The target was the replication initiation protein from Gammaproteobacteria.

Target sequence: MSELVVFKANELAISRYDLTEHETKLILCCVALLNPTIENPTRKERTVSFTYNQYAQMMNISRENAYGVLAKATRELMTRTVEIRNTLVKGFEIFQWTNYAKFSSEKLELVFSEEILPYLFPVKKIHKI

Starting binder sequence: QLNLTLDSLIDRAEKRVELLEEIISKRSDDDDDEFDPEPGSFLKNLLDAARRLYERELRRRRR

Co-folded model of the target and the binder:
């Protein structure tokens, strides 16, 4: 009976504390490019790409600075963990926002980790037993 | 090819939250399912941070 209120535990929203402004902006760009209706995204469907010129325009920074800002934000984001804390004896989980980035001559490709997908897509939940 | 602005990115994130909440609210609730990730709540925290950034950027872009 008391377990039904588990979804109201106030400690489920913990990991945003470590994101910088540049990392937050990067994540917004990436999330905006994902198709929100996919229930079971494949690796391709959780991959985003954009050019350095597109990023410069979206962030209103110079084209000259876009690569450096984006590369730094991407490297930093790759070190950030998301911690999902559950106080009901399930412990907590640690995972990354993204787990792969490729910088080519004109664009970035970035892949969201599998573990963050339930927070970004309408993933079908699996009954726990 | 994508011609996105920061305000349009926030709008798309808000629409994503609304869509996710709608999909989840239409799922049949099961008393056996005591613990769920809440994608709307997670994204709302991200959106709060993003809106603070957007308000700063909007002040720089006002005319």
């Amino acid at each position: 009976m008391s377990e039904l209120v588990v979804f109201k535990a106030n400690e489920l929203a913990i990991s945003r504390y470590d994101l910088t402004e540049h990392e937050t902006k990067l994540i917004l760009c990436c999330v905006a490019l994902l198709n929100p209706t996919i229930e079971n995204p494949t690796r391709k469907e959780r991959t985003v790409s954009f050019t350095y010129n597109q990023y410069a325009q979206m962030m209103n920074i110079s084209r000259e600075n876009a690569y450096g800002v984006l590369a730094k934000a991407t490297r930093e984001l790759m070190t950030r963990t998301v911690e999902i804390r559950n106080t009901l004896v399930k412990g907590f989980e640690i995972f990354q926002w993204t787990n792969y980035a490729k910088f080519s001559s004109e664009k970035l490709e970035l892949v969201f980790s599998e573990e963050i997908l339930p927070y970004l897509f309408p993933v079908k939940k699996i009954h726990k037993i | 090819q994508l011609n996105l602005t920061l305000d349009s990115l926030i709008d798309r994130a808000e629409k994503r939250v609304e869509l996710l909440e709608e999909i989840i609210s239409k799922r049949s609730d099961d008393d056996d399912d005591e613990f769920d990730p809440e994608p709307g709540s997670f994204l709302k925290n991200l959106l709060d941070a993003a809106r603070r950034l957007y308000e700063r950027e909007l002040r720089r872009r006002r005319r």

All structures were computed rather than measured, as was every verdict on whether a mutation strengthened, weakened or maintained binding.

## Candidate 1: P39A

P39A, in the loop between the binder's helices, made a poorer predicted binder than the starting design, which remained the template. Pro39 had rested against target Tyr119, whereas the alanine variant could not be placed with confidence. Losing that ring contact may have mattered.

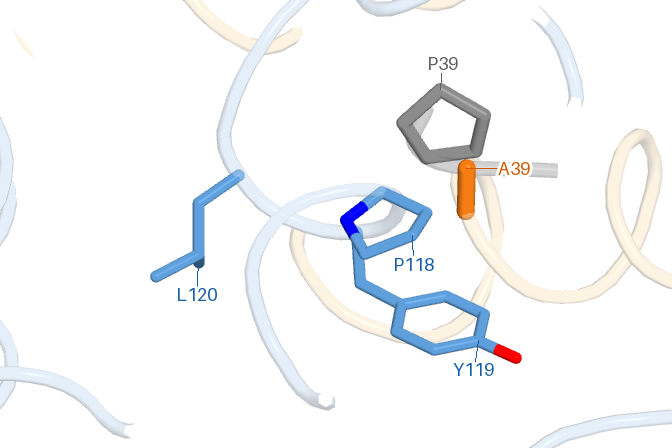
P39A beside target Pro118, Tyr119 and Leu120, with the old side chain gray, the new one orange and target residues blue. Dashes in these pictures mark polar contacts in a single prediction; only those that persist from model to model count as bonds in the text.

## Candidate 2: R16K

With R16K in the first helix, the candidate was a comparable predicted binder and was not adopted. Arg16 had hydrogen-bonded to the target backbone at Val31, Leu34 and Leu120. Lysine bonded to the backbone at Ala32 and Leu34 and still lay against target Pro36, suggesting that another long, positively charged donor could serve.

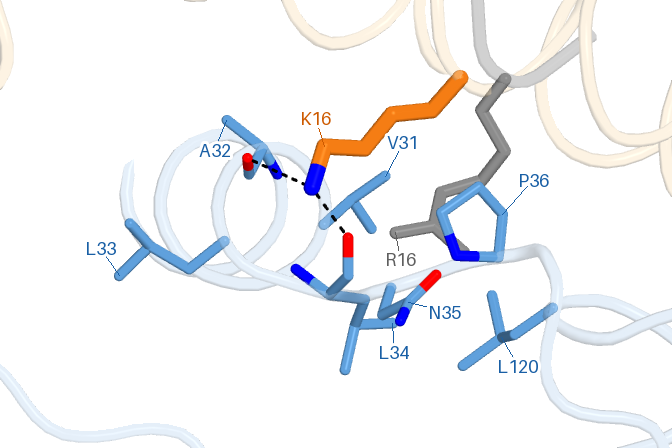
R16K with target Val31 to Pro36 and Leu120.

## Candidate 3: N3Q

N3Q, near the binder's amino terminus, yielded an equivalent predicted binder, so the template stood. Asn3 had no stable contact, and the longer glutamine only grazed target Gln57 and Asn60. Binder Arg56 lost its salt bridge to target Glu21 without evident cost.

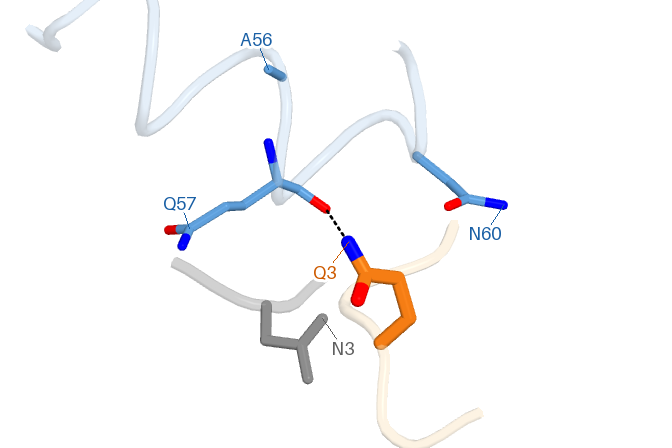
N3Q near target Gln57 and Asn60, with the old binder superposed on the new pose.

## Candidate 4: S41E+F42L+L53I

The second-helix combination S41E+F42L+L53I produced a better predicted binder and became the template. Ser41 had made no lasting contact, but Glu41 formed a salt bridge with target Lys8. Leu42 kept phenylalanine's hydrophobic partners on the target, Trp97, Ile116 and Tyr119, while exchanging Val82 for Ile14. Ile53, like the leucine before it, lay against target Glu21 and Thr24. Elsewhere, binder Pro39 lost its contact with target Tyr119. Charge pairing or a closer fit could have helped, but no mutation was tested separately.

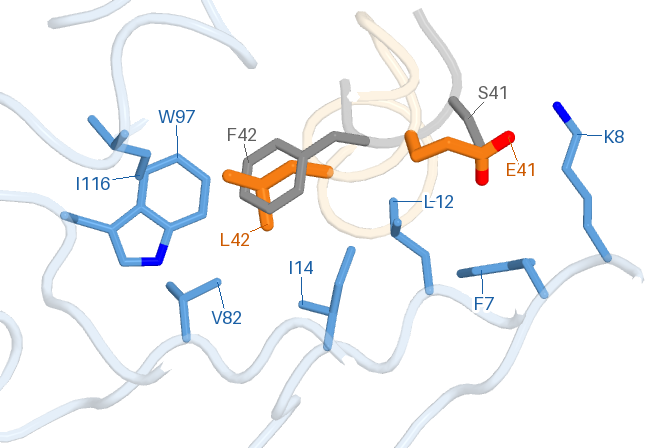
F42L and S41E with target Lys8, Ile14, Val82, Trp97 and Ile116.

## Candidate 5: R16M

A far poorer predicted binder resulted from R16M, and it was discarded. In the template's first helix, Arg16 bonded to the backbone of target Leu34 and Leu120. Methionine is long but uncharged and cannot donate those hydrogen bonds, which may explain why no reliable pose emerged.

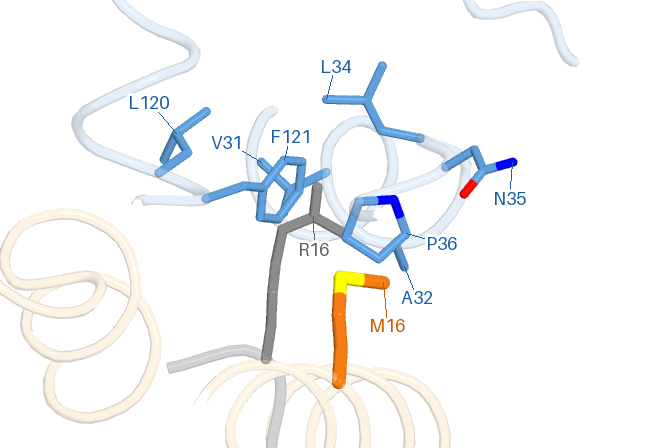
R16M with target Val31, Leu34, Pro36 and Leu120.

## Candidate 6: A13V

A13V, also in the first helix, gave a far better predicted binder and was carried forward. Alanine had scarcely reached target Leu28, whereas valine nestled against Leu28, Val31 and Ala32, apparently filling an underused hydrophobic space. Binder Ile10 and Ala50 also came against target Leu28, and binder Leu6 gained a backbone hydrogen bond with target Met58.

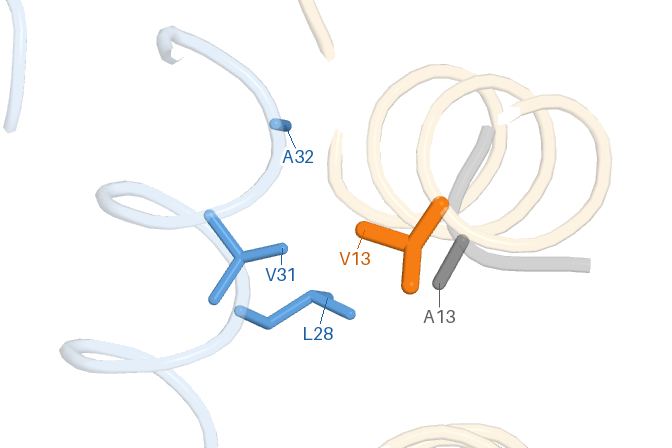
A13V with target Leu28, Val31 and Ala32.

## Candidate 7: F35E+E38A+P39A

The loop mutations F35E+E38A+P39A left a similar predicted binder and were not retained. Phe35 and Glu38 had only skimmed the target, and Pro39 had no steady partner. Their replacements were similarly peripheral: Glu35 brushed target Asn10, Ala38 brushed Ala9, Ala13 and Tyr119, and Ala39 brushed Pro118.

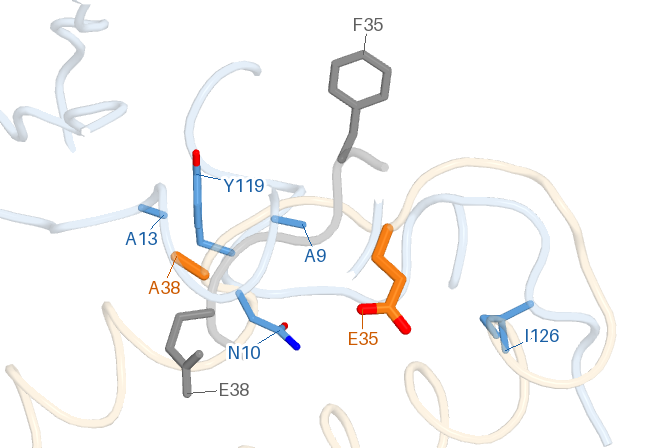
E38A and F35E near target Ala9, Asn10, Ala13 and Tyr119.

## Candidate 8: D31N+L43P+R56N

D31N+L43P+R56N was a much poorer predicted binder, without a dependable pose, and was set aside. Asp31, in the loop, had no stable contact. In the second helix, Leu43 had covered target Val31 and Leu120, and Arg56 had paired with target Glu21. Proline tends to disrupt helices and asparagine cannot form a salt bridge, but their effects were not separated.

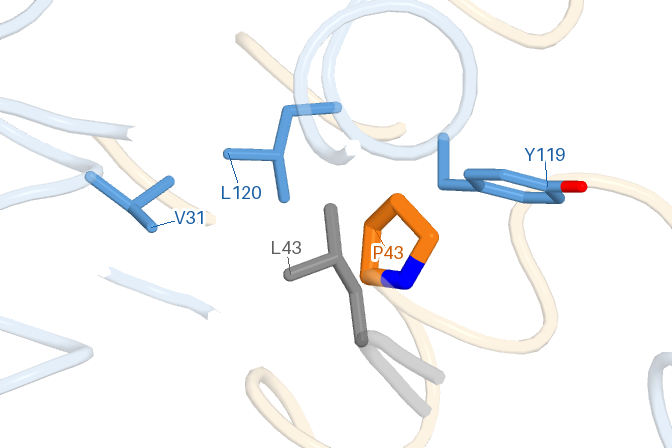
L43P with target Val31, Tyr119 and Leu120.

## Candidate 9: F35E

Alone, F35E was neither a better nor a poorer predicted binder, and the template was unchanged. The loop's phenylalanine had only glanced off target Ala9 and Lys125, while glutamate settled against target Leu12. The aromatic ring seemed dispensable in this arrangement of the loop.

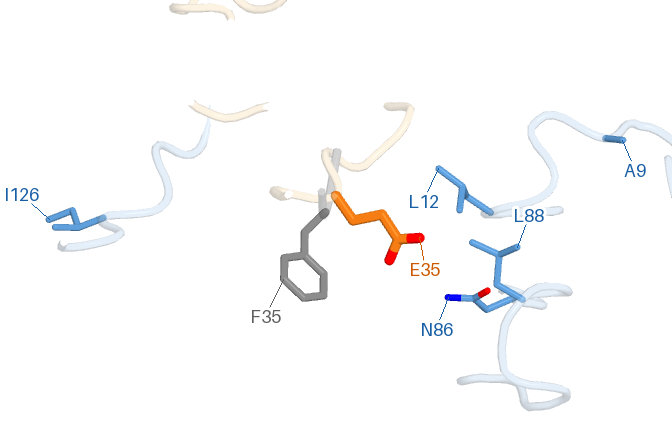
F35E near target Ala9, Leu12 and Asn86.

## Candidate 10: L4I+L9F+L42N

L4I+L9F+L42N proved a far poorer predicted binder and was dropped, with no trustworthy pose obtained. Leu4, ahead of the first helix, had touched target Met58, and Leu9, within it, had fitted among target Leu28, Cys29, Ala32 and Met58. Leu42 in the second helix had met target Tyr17, Trp97, Ile116 and Tyr119. Crowding by phenylalanine or a polar asparagine in hydrophobic surroundings were plausible causes, though none of the mutations was isolated.

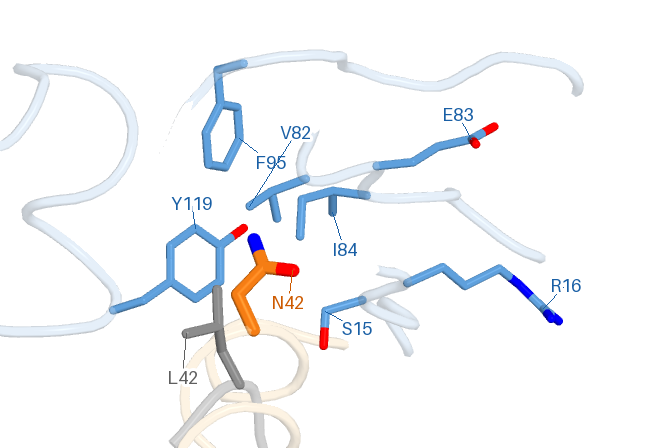
L42N near target Val82, Ile84, Phe95 and Tyr119, with the variant superposed on the earlier design's pose.

## Candidate 11: R16M

On the template containing Val13, R16M was a poorer predicted binder and was not kept. Methionine lay against target Val31, Ala32, Pro36 and Phe121, but arginine's bonds to the backbone of Leu34 and Leu120 disappeared. Further along the first helix, Leu19 and Ile23 lost their respective target partners, Pro36 and Pro122. Hydrophobic contact apparently could not replace the polar anchor.

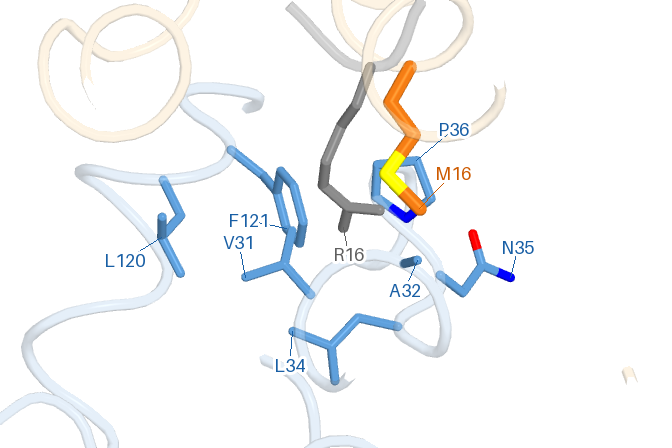
R16M with target Val31, Ala32, Leu34, Pro36, Leu120 and Phe121.

## Candidate 12: E38A

E38A by itself gave a comparable predicted binder, leaving the template in place. The loop's glutamate had just reached target Ala13, and alanine just reached target Ala9 and Tyr119, so little seemed to depend on this side chain.

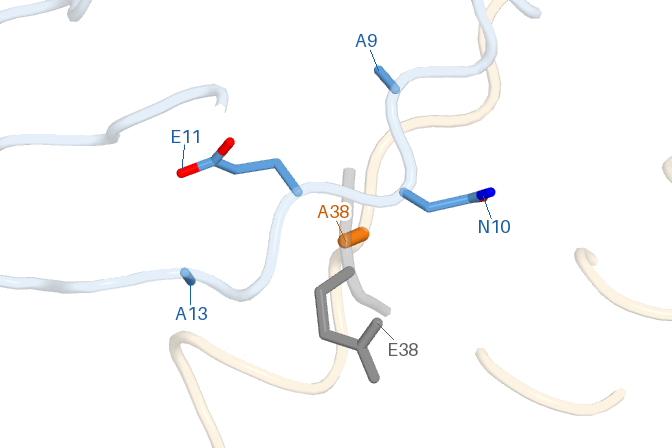
E38A near target Ala9, Asn10, Glu11 and Ala13.

## Candidate 13: P39A

P39A now made an equivalent predicted binder and was not adopted. Alanine lightly touched target Pro118 and Tyr119. Unlike in the starting design, this loop proline had no steady contact to lose, which may account for the different outcome from candidate 1.

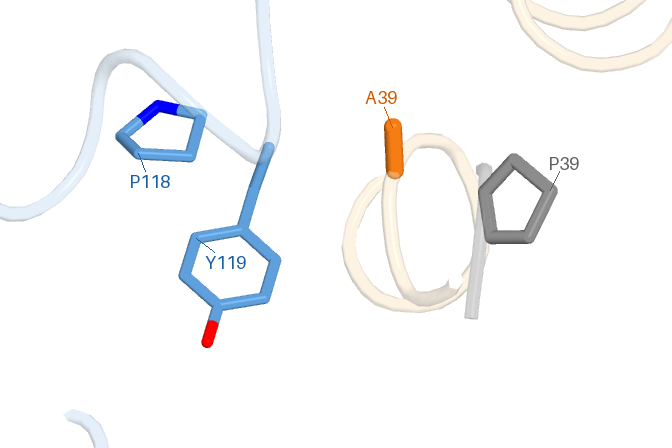
P39A beside target Pro118 and Tyr119.

## Candidate 14: E34P

The loop mutation E34P made a better predicted binder, which became the template. Glu34 had hardly touched target Asn10, whereas Pro34 rested on target Val89 and formed a backbone hydrogen bond with Asn86. Neighboring binder Phe35 gained contacts with target Ile84 and Val89. Proline restricts the backbone and may have held the loop in a productive shape, even though binder Asp33 approached the like-charged target Glu93.

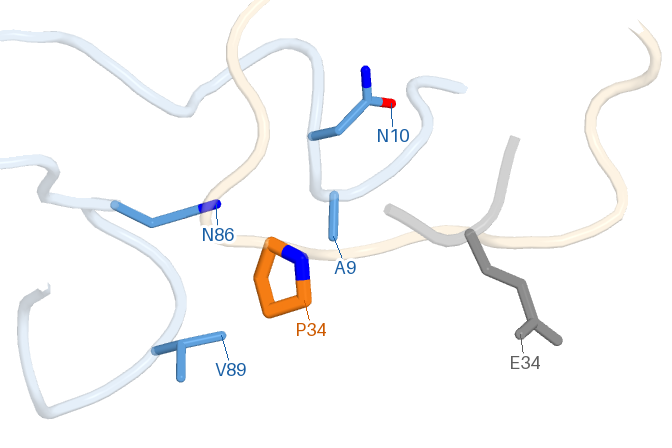
E34P with target Asn10, Asn86 and Val89, with the old binder superposed on the new pose.

## Candidate 15: K15R+R16M+E38A

K15R+R16M+E38A was rejected as a much poorer predicted binder. In the first helix, neither residue at position 15 engaged the target, while Met16 again traded backbone hydrogen bonds for hydrophobic contacts. In the loop, Ala38 gave up glutamate's contact with target Glu11. The pose shifted, and binder Leu9, Ile10 and Val13 each lost contact with part of the target's Leu28–Ala32 patch. Earlier results made R16M the likeliest cause, without excluding the other mutations.

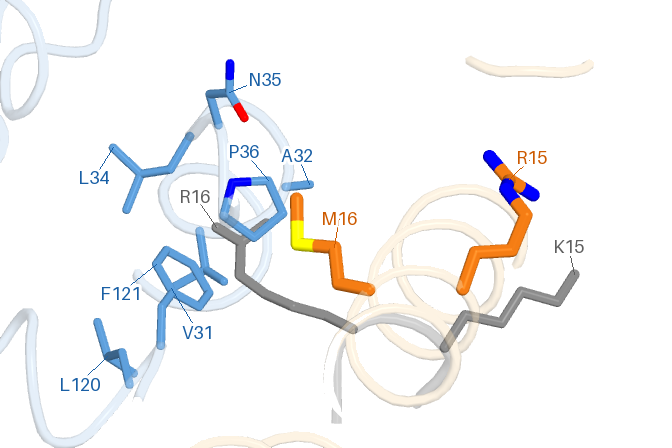
R16M and K15R with target Val31, Ala32, Leu34, Pro36 and Phe121.

## Candidate 16: P37K

A poorer predicted binder came from P37K, so the loop kept its proline. Pro37 had sat among target Ala13, Ile14, Ile84 and Tyr119, whereas lysine retained only Ala13 and Tyr119. A flexible, charged chain probably suited this hydrophobic site less than the compact ring did.

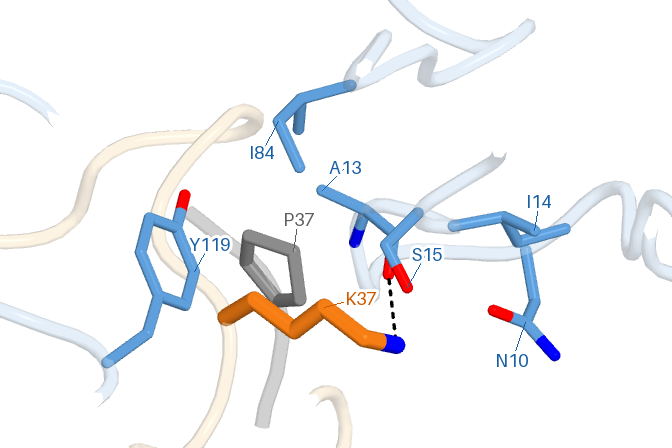
P37K with target Ala13, Ile14, Ile84 and Tyr119.

## Candidate 17: E38A

On the template containing Pro34, E38A gave a similar predicted binder and was not retained. Loop residue Glu38 had lain against target Glu11, whereas alanine had no steady contact. Relief of charge repulsion may have offset the lost packing.

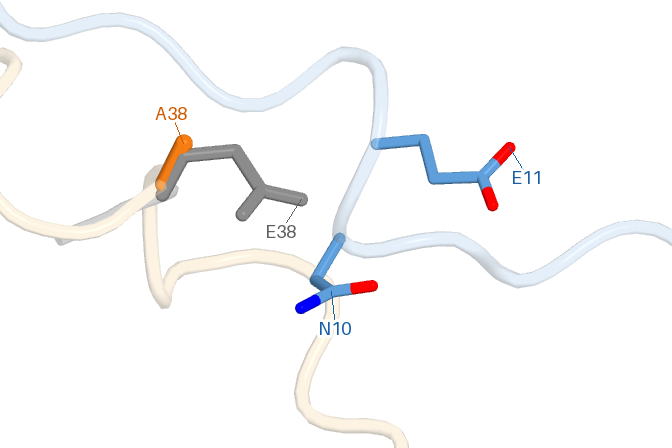
E38A near target Asn10 and Glu11.

## The final design and the target's preferences

The best design was candidate 14, carrying A13V+E34P+S41E+F42L+L53I. It was a far better predicted binder than the starting design, with a confidently modelled interface.

Final binder sequence: QLNLTLDSLIDRVEKRVELLEEIISKRSDDDDDPFDPEPGELLKNLLDAARRIYERELRRRRR

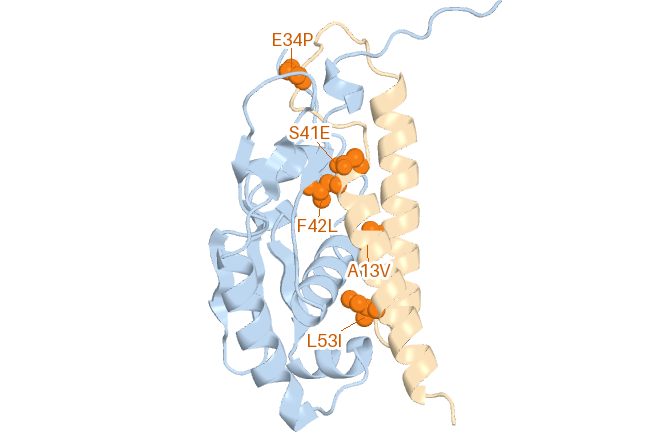
The final complex, with the target pale blue, the binder pale orange and side chains differing from the start as orange spheres.

The predictions favored hydrophobic coverage of the target helix bearing Leu28, Val31 and Ala32. Valine at binder position 13 was the clearest gain, supported in the model by Leu9, Ile10, Leu43 and Leu46. Beside this patch, position 16 needed a long, positively charged donor, arginine or lysine, for the target backbone around Leu34.

In the second helix, the favored design placed Leu42 against target Trp97, Ile116 and Tyr119, and paired Arg56 and Glu57 with target Glu21 and Lys25. Glu41 ended up hydrogen-bonded to target Ser15 rather than paired with Lys8. In the loop, the predictions preferred prolines at 34 and 37, near target Val89 and Ile84 respectively. Positions 3 and 38 tolerated the substitutions tried, as did 35 and 39 while they made little contact, although Phe35 later became well packed.

The predictions argued against methionine at 16 and lysine at 37. They also cautioned against phenylalanine at 9, asparagine at 42 and proline at 43, although these were tested only alongside other mutations.